Researcher: The target is bacterial translational initiation factor 1: MEIFGGIVERGEVSQVHQDGYIISSLDRNGIITRPIKPVGTESYKAGDRVYYFIFNDGTGRIICGM

The starting nanobody, numbered sequentially along its chain, is: QVQLQESGGGLVQAGGSLRLSCAASGSISSFLAIDWDRQAPGKQRELVATILSSGKTNYADSVKGRFTISRDNAKNTVYLQMNSLKPEDTAVYYCNALKISSSRRVYQYWGQGTQVTVSS

The predicted pose of the binder on its target:
Amino acid sequence: MEIFGGIVERGEVSQVHQDGYIISSLDRNGIITRPIKPVGTESYKAGDRVYYFIFNDGTGRIICGM
Amino acid sequence: QVQLQESGGGLVQAGGSLRLSCAASGSISSFLAIDWDRQAPGKQRELVATILSSGKTNYADSVKGRFTISRDNAKNTVYLQMNSLKPEDTAVYYCNALKISSSRRVYQYWGQGTQVTVSS
């Protein structure tokens, strides 16, 4: 059994990518994610603000729009 | 805290079907989402299907129309029905669950996986 932990953060969609969305953190200066997918079915565009998380291995998800 | 146990894997011929189960030690209605992921030898793990606490579902393009995720909250179990199986579906299948606490902490729990092998 494997458990990962992270924290929900505020972010802004910086780029729409074929493998998901690249998020620039609004809570931690200089953090930009790899492409991550929504948990739900919503679509986003550049400039949209979201709640998201990433784990220490760089994986993560968008939870919802702000 | 939360334990997930996959079952139902095995060897099946191409075109066949399997149903995987993911039994949880606690209430599955409390999770934000429960996913099935898979990992084939030499490949990165990929998201296959998601069921949200609302009951909404989402699928990878490679399995749309062939796989169905569902749940039984009374049994604390999530299922993956896999139809029209292809050799490229061969992988270890993992269930995982996402939970968000009231303090905005995110937890992801993983099962140990179940092997699916599709022969041509």

Modeller: All structures and binding effects here are computed rather than measured, and could be mistaken.

Researcher: Suppose Y109->F is introduced into the binder. What happens to its binding?

Modeller: Probably little change, by prediction. Either ring at this CDR3 position rests against the target's I3, so the tyrosine hydroxyl seems dispensable. The starting design remains the current lead.

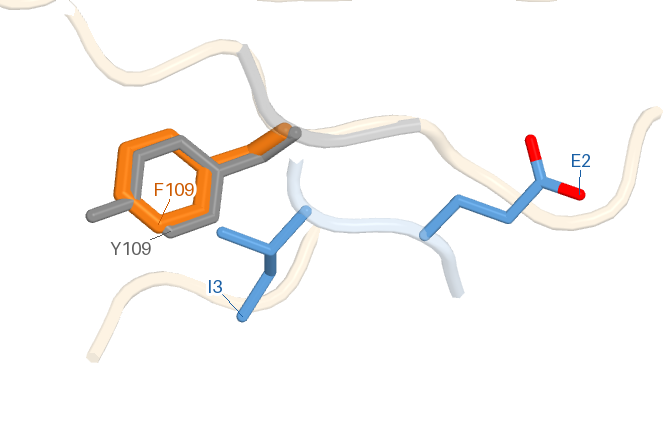
Y109->F beside target E2 and I3, with the old side chain gray, the new one orange and target residues blue. Dashes in these pictures mark polar contacts in a single prediction; some don't hold up in repeat predictions, and the text doesn't count them.

Researcher: Is Q108->S tolerated without loss of affinity?

Modeller: Yes, predicted affinity is about unchanged. This CDR3 residue hydrogen-bonds to target F4 backbone to backbone, which serine can do as well as glutamine. Serine also keeps contact with target F55. Extra packing against target F4 and nearby brings no evident benefit, so Q108 stays.

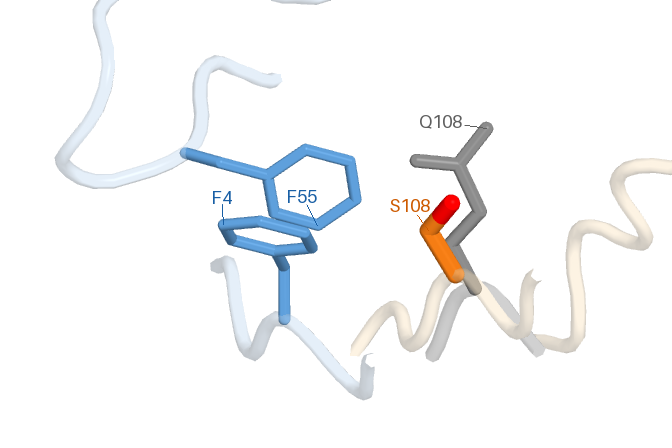
Q108->S with target F4 and F55.

Researcher: With Y109->W, would you call the result a stronger or weaker binder?

Modeller: Stronger, as modelled. The larger ring keeps target I3 and also reaches M1, while binder N58 gains a hydrogen bond to the backbone of target V39. Either might help in this setting, though the cause is uncertain. This mutant becomes the current lead.

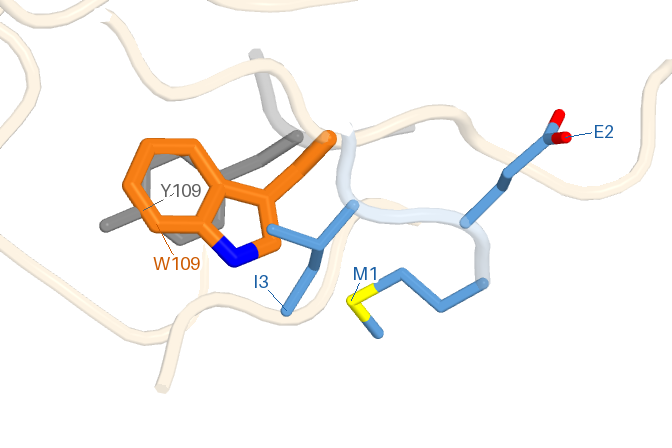
Y109->W with target M1, E2 and I3.

Researcher: Is A33->F/L52->Q/K56->S/L98->I deleterious to binding of the target?

Modeller: No, it is predicted to be advantageous. In CDR1, A33 has no stable contact, whereas phenylalanine reaches target V39, F53 and R61, whose nonpolar surfaces and flat guanidinium suit a ring. In CDR2, residue 52 still meets target V39, and 56 stays off the interface. In CDR3, residue 98 keeps target F53 and F55. The ring is a plausible contributor, but this mutant cannot separate the four mutations. All carry forward.

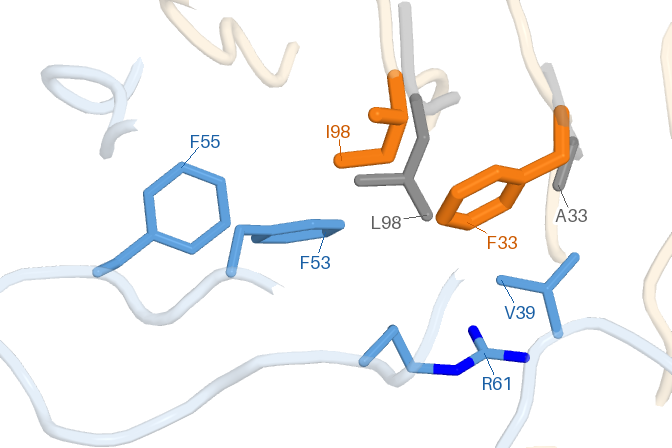
L98->I and A33->F with target V39, F53, F55 and R61.

Researcher: Suppose L32->A is introduced. How does binding respond?

Modeller: It is expected to improve. L32 in CDR1 only grazes target I63, and alanine makes no lasting contact, so the contacts don't explain the gain. Perhaps a smaller neighbour lets binder F33 settle more easily. This mutant is now the current lead.

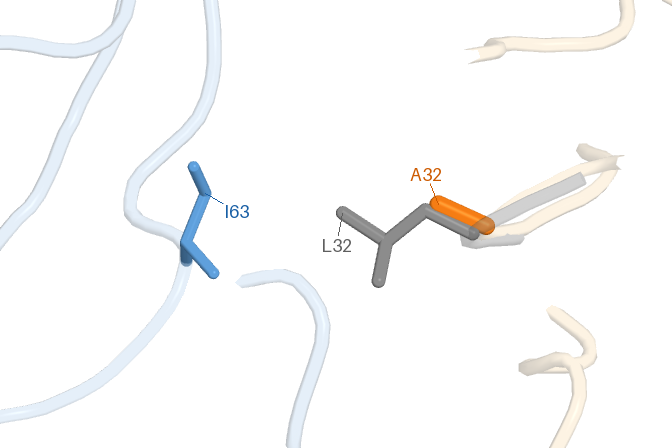
L32->A with target I63.

Researcher: Is F33->L tolerated without loss of affinity?

Modeller: No, much of the predicted affinity is lost. Leucine holds on to target V39 but loses F53 and R61. Hydrophobicity alone appears insufficient: it probably takes the ring's reach and flat face to span all three. F33 stays.

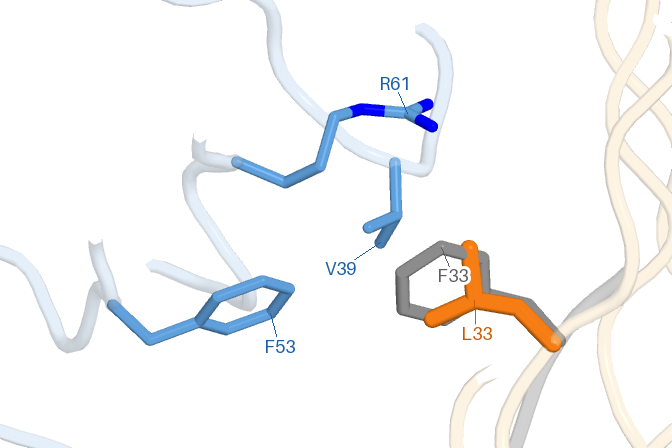
F33->L with target V39, F53 and R61.

Researcher: Would I98->W make a stronger or weaker binder?

Modeller: Far weaker, in the prediction. Isoleucine lies against target F55, and tryptophan adds F53. However, binder I100 loses target V8, and binder V106 loses target I7. The bulky indole may push the rest of CDR3 out of place, so I98 is kept.

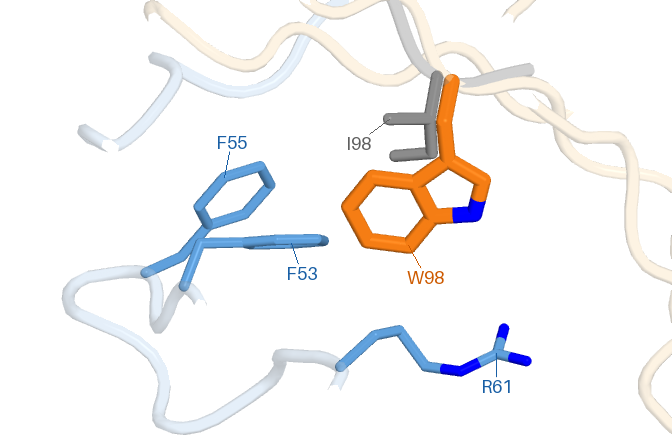
I98->W with target F53, F55 and R61.

Researcher: Is A32->L/F33->L/K99->L/W109->Y deleterious to binding?

Modeller: Yes, it is predicted to be severely deleterious. Leucine at 33 again gives up target F53 and R61, and binder L47, in the framework, also loses R61. Residue 109 trades packing on target M1 for a faint touch on E2, while binder positions 32 and 99 have no stable contact either way. F33->L is very costly alone and could account for the drop, though the others may contribute. The current lead stands.

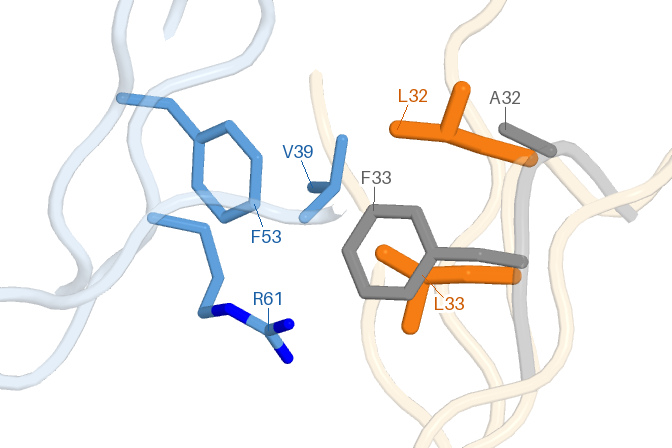
F33->L and A32->L with target V39, F53 and R61.

Researcher: Suppose the binder carries R105->Q. What happens?

Modeller: Little change in binding is expected. Both side chains at this CDR3 position merely brush target G6 and I7, suggesting that the positive charge does little there. Binder N58 loses its packing against target G40 at no apparent cost. R105 is retained.

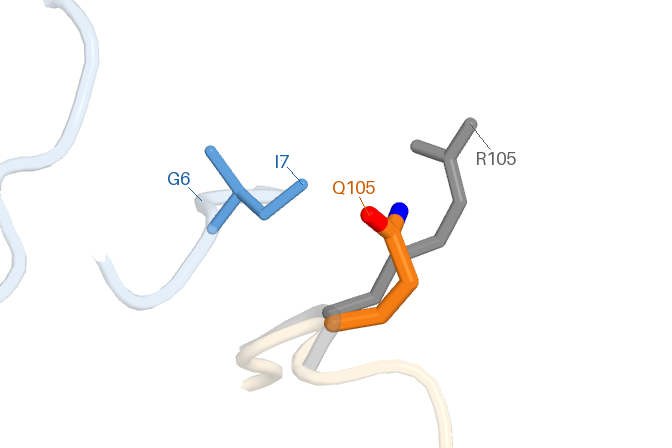
R105->Q with target G6 and I7.

Researcher: Is N58->T/S103->D/R105->V/Q108->H tolerated?

Modeller: No, computed affinity falls sharply. In CDR2, N58 hydrogen-bonds to the backbone of target G40 and lies against G40 and T41. Threonine moves that bond to target V39 and loses T41. In CDR3, residues 103 and 105 lose their light touches on target I7, while H108 keeps target F55. The altered CDR2 contact or the shift toward negative charge might be responsible, but neither is isolated. None of these carries forward.

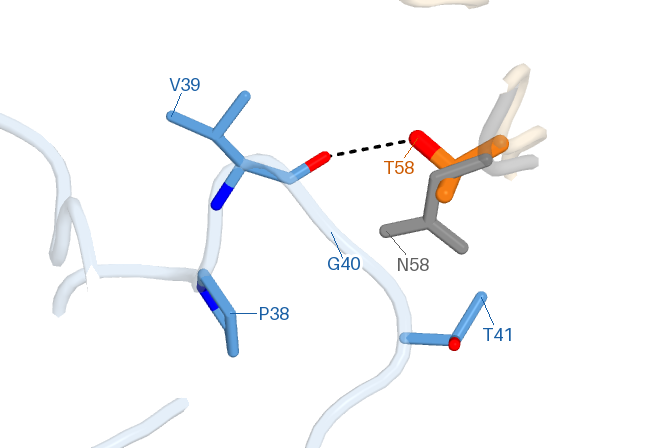
N58->T with target P38, V39, G40 and T41.

Researcher: Would you call the F33->A/K99->S/S102->R/R104->K mutant stronger or weaker?

Modeller: Much weaker by prediction, with no reliable bound arrangement to read contacts from. In the current lead, K99 and S102 make no lasting contact, while R104 pairs its backbone with target V8 and packs against it. Lysine could in principle keep that backbone bond, so removing the binder's F33 ring is the likeliest cause, though unproven. The current lead is unchanged.

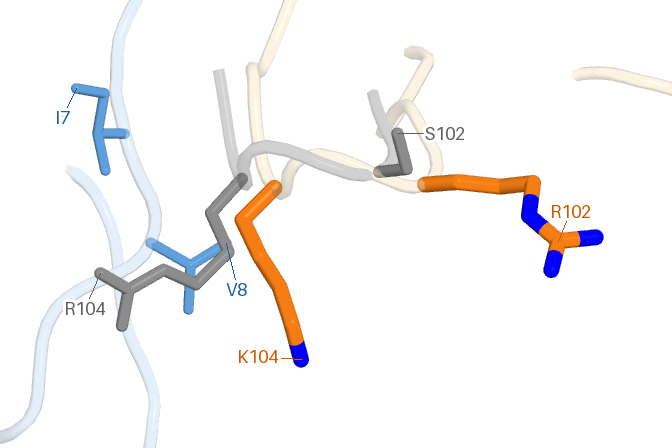
R104->K and S102->R with target I7 and V8.

Researcher: Is W109->D deleterious to binding?

Modeller: No, it is modelled as neutral. Aspartate gives up the contact with target M1 and forms no stable replacement. Despite tryptophan's earlier gain, that packing seems to matter little in the current lead, perhaps because the interface now has more support elsewhere. With nothing gained, W109 stays.

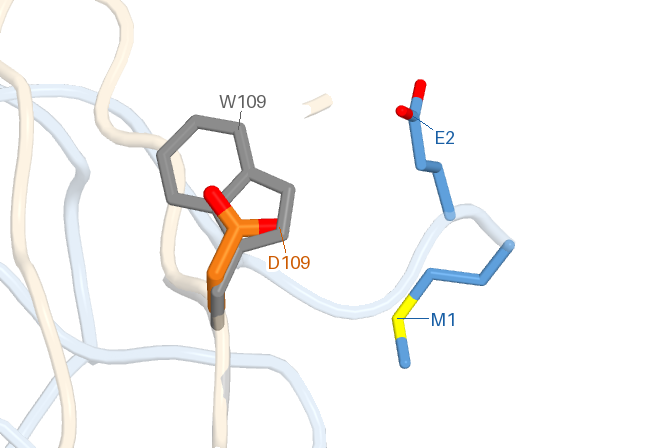
W109->D with target M1 and E2.

Researcher: Suppose F33->E/S103->V/V106->L/Y107->N is introduced. What happens to binding?

Modeller: It is expected to weaken greatly, and the binder cannot be placed with confidence. Glutamate puts a charge where the ring covers target V39 and F53, which is probably unfavorable even with target R61 nearby. Binder V106 normally bonds to the backbone of target G6 and nestles among G6, I7, F53 and F55, so leucine may also fit poorly. Binder S103 and Y107 have only marginal contacts to lose. The blame cannot be apportioned, and the mutant is dropped.

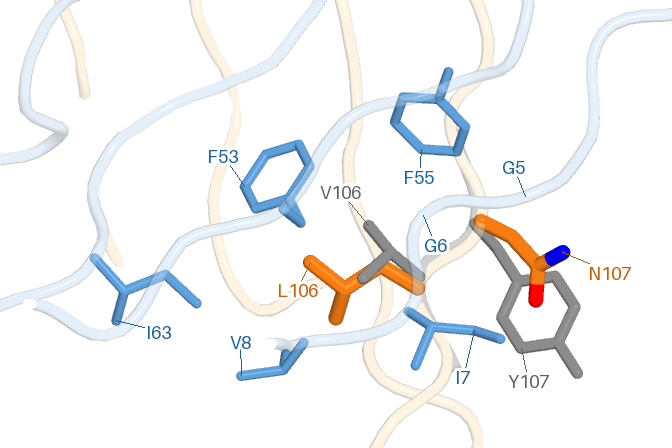
V106->L and Y107->N with target residues including G6, I7, F53 and F55.

Researcher: Is I98->E tolerated without loss of affinity?

Modeller: No, the predicted loss is large, and no dependable complex emerges. Isoleucine offers a nonpolar surface to target F55. Burying a carboxylate beside that ring would probably strip away its water without compensation. I98 remains.

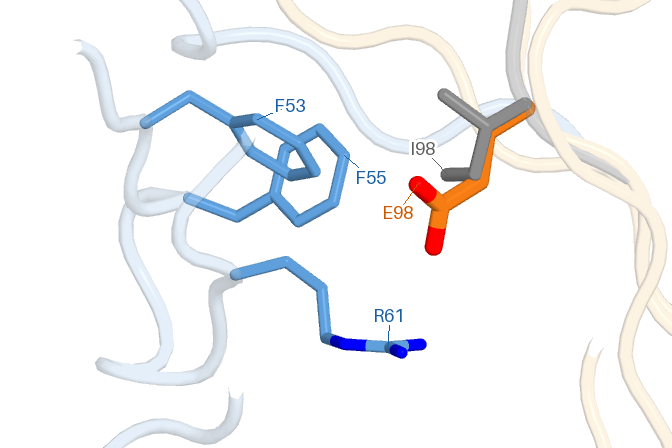
I98->E laid onto the earlier design's pose, with target F53, F55 and R61.

Researcher: If I98->L is made, is the binder stronger or weaker?

Modeller: Weaker as computed, though less drastically than with tryptophan or glutamate. Leucine touches target F53 as well as F55, but binder V106 loses target I7, as it does with tryptophan. Isoleucine's branching may seat CDR3 better. This reversal suggests that L98->I contributes to the earlier four-mutation gain, and isoleucine is kept.

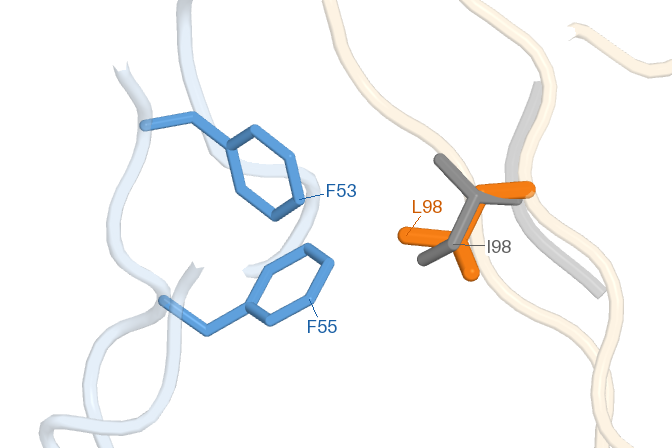
I98->L with target F53 and F55.

Researcher: Is W109->Y deleterious?

Modeller: No, its predicted effect is neutral. Tyrosine only skims target M1, where tryptophan packs against it. As with aspartate, the position appears permissive in the current lead, so tryptophan's earlier advantage may depend on the surrounding sequence. W109 is retained.

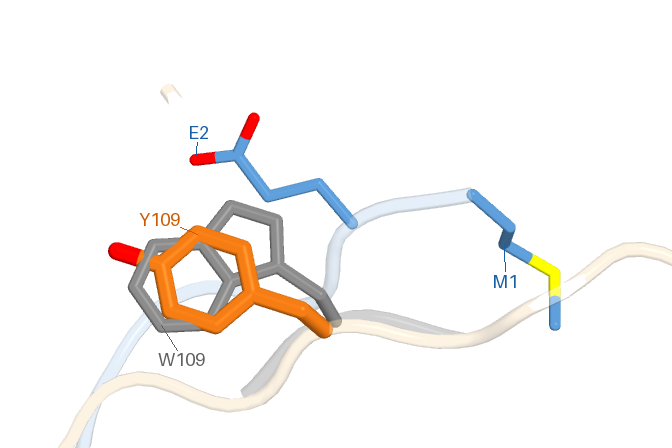
W109->Y with target M1 and E2.

Researcher: Suppose F33->E/R104->F/R105->Y/V106->I is introduced. How does binding change?

Modeller: It is predicted to weaken severely, leaving no trustworthy placement. The binder loses the ring that spans target V39, F53 and R61, while the CDR3 stretch that pairs with target G6 and V8 changes at three consecutive positions. Losing the ring may be enough, so this says little about the other mutations individually. None is adopted.

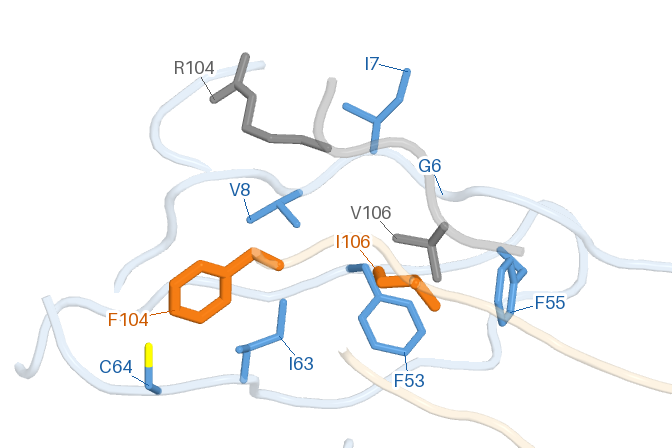
V106->I and R104->F with target residues including G6, I7, V8, F53 and F55.

Researcher: Which design is best overall?

Modeller: The one carrying L32->A/A33->F/L52->Q/K56->S/L98->I/Y109->W, predicted to bind far better than the start: QVQLQESGGGLVQAGGSLRLSCAASGSISSFAFIDWDRQAPGKQRELVATIQSSGSTNYADSVKGRFTISRDNAKNTVYLQMNSLKPEDTAVYYCNAIKISSSRRVYQWWGQGTQVTVSS

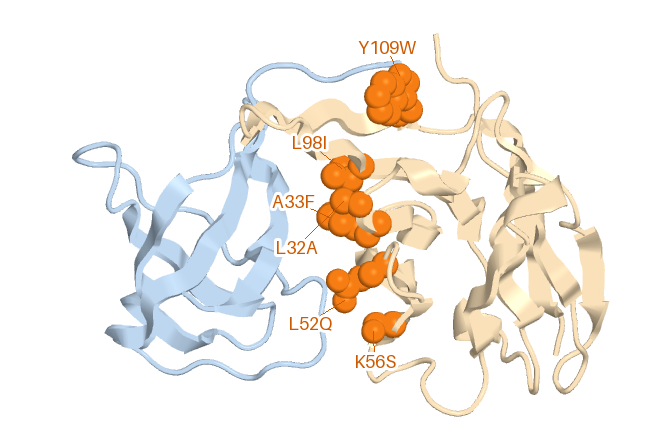
The whole final complex, with the target pale blue, the binder pale orange and side chains that differ from the start as orange spheres.

Researcher: What does this target want from a binder?

Modeller: The predictions favor closely fitted nonpolar side chains over the target's V39, F53 and F55. The clearest preferences are phenylalanine at binder position 33, which also reaches target R61, and isoleucine at 98. At binder position 32, alanine is favored over leucine.

The modelled CDR3 also pairs its backbone with the target's N-terminal stretch, binder R104 with target V8 and binder V106 with target G6, while the binder's V106 and I100 add hydrophobic packing. Target R61 receives a salt bridge from binder D35, a hydrogen bond from T50 and packing from L47. Binder Q52 and N58 meet the target's V39 to T41 loop. These contacts look worth preserving, although no single mutation tests them.

Binder positions 105 and 109 accept the single mutations tried, as does 108 in the starting design. The predictions argue against giving up the ring at 33, or putting a bulky or negatively charged side chain at 98, where even leucine's different branching carries a cost.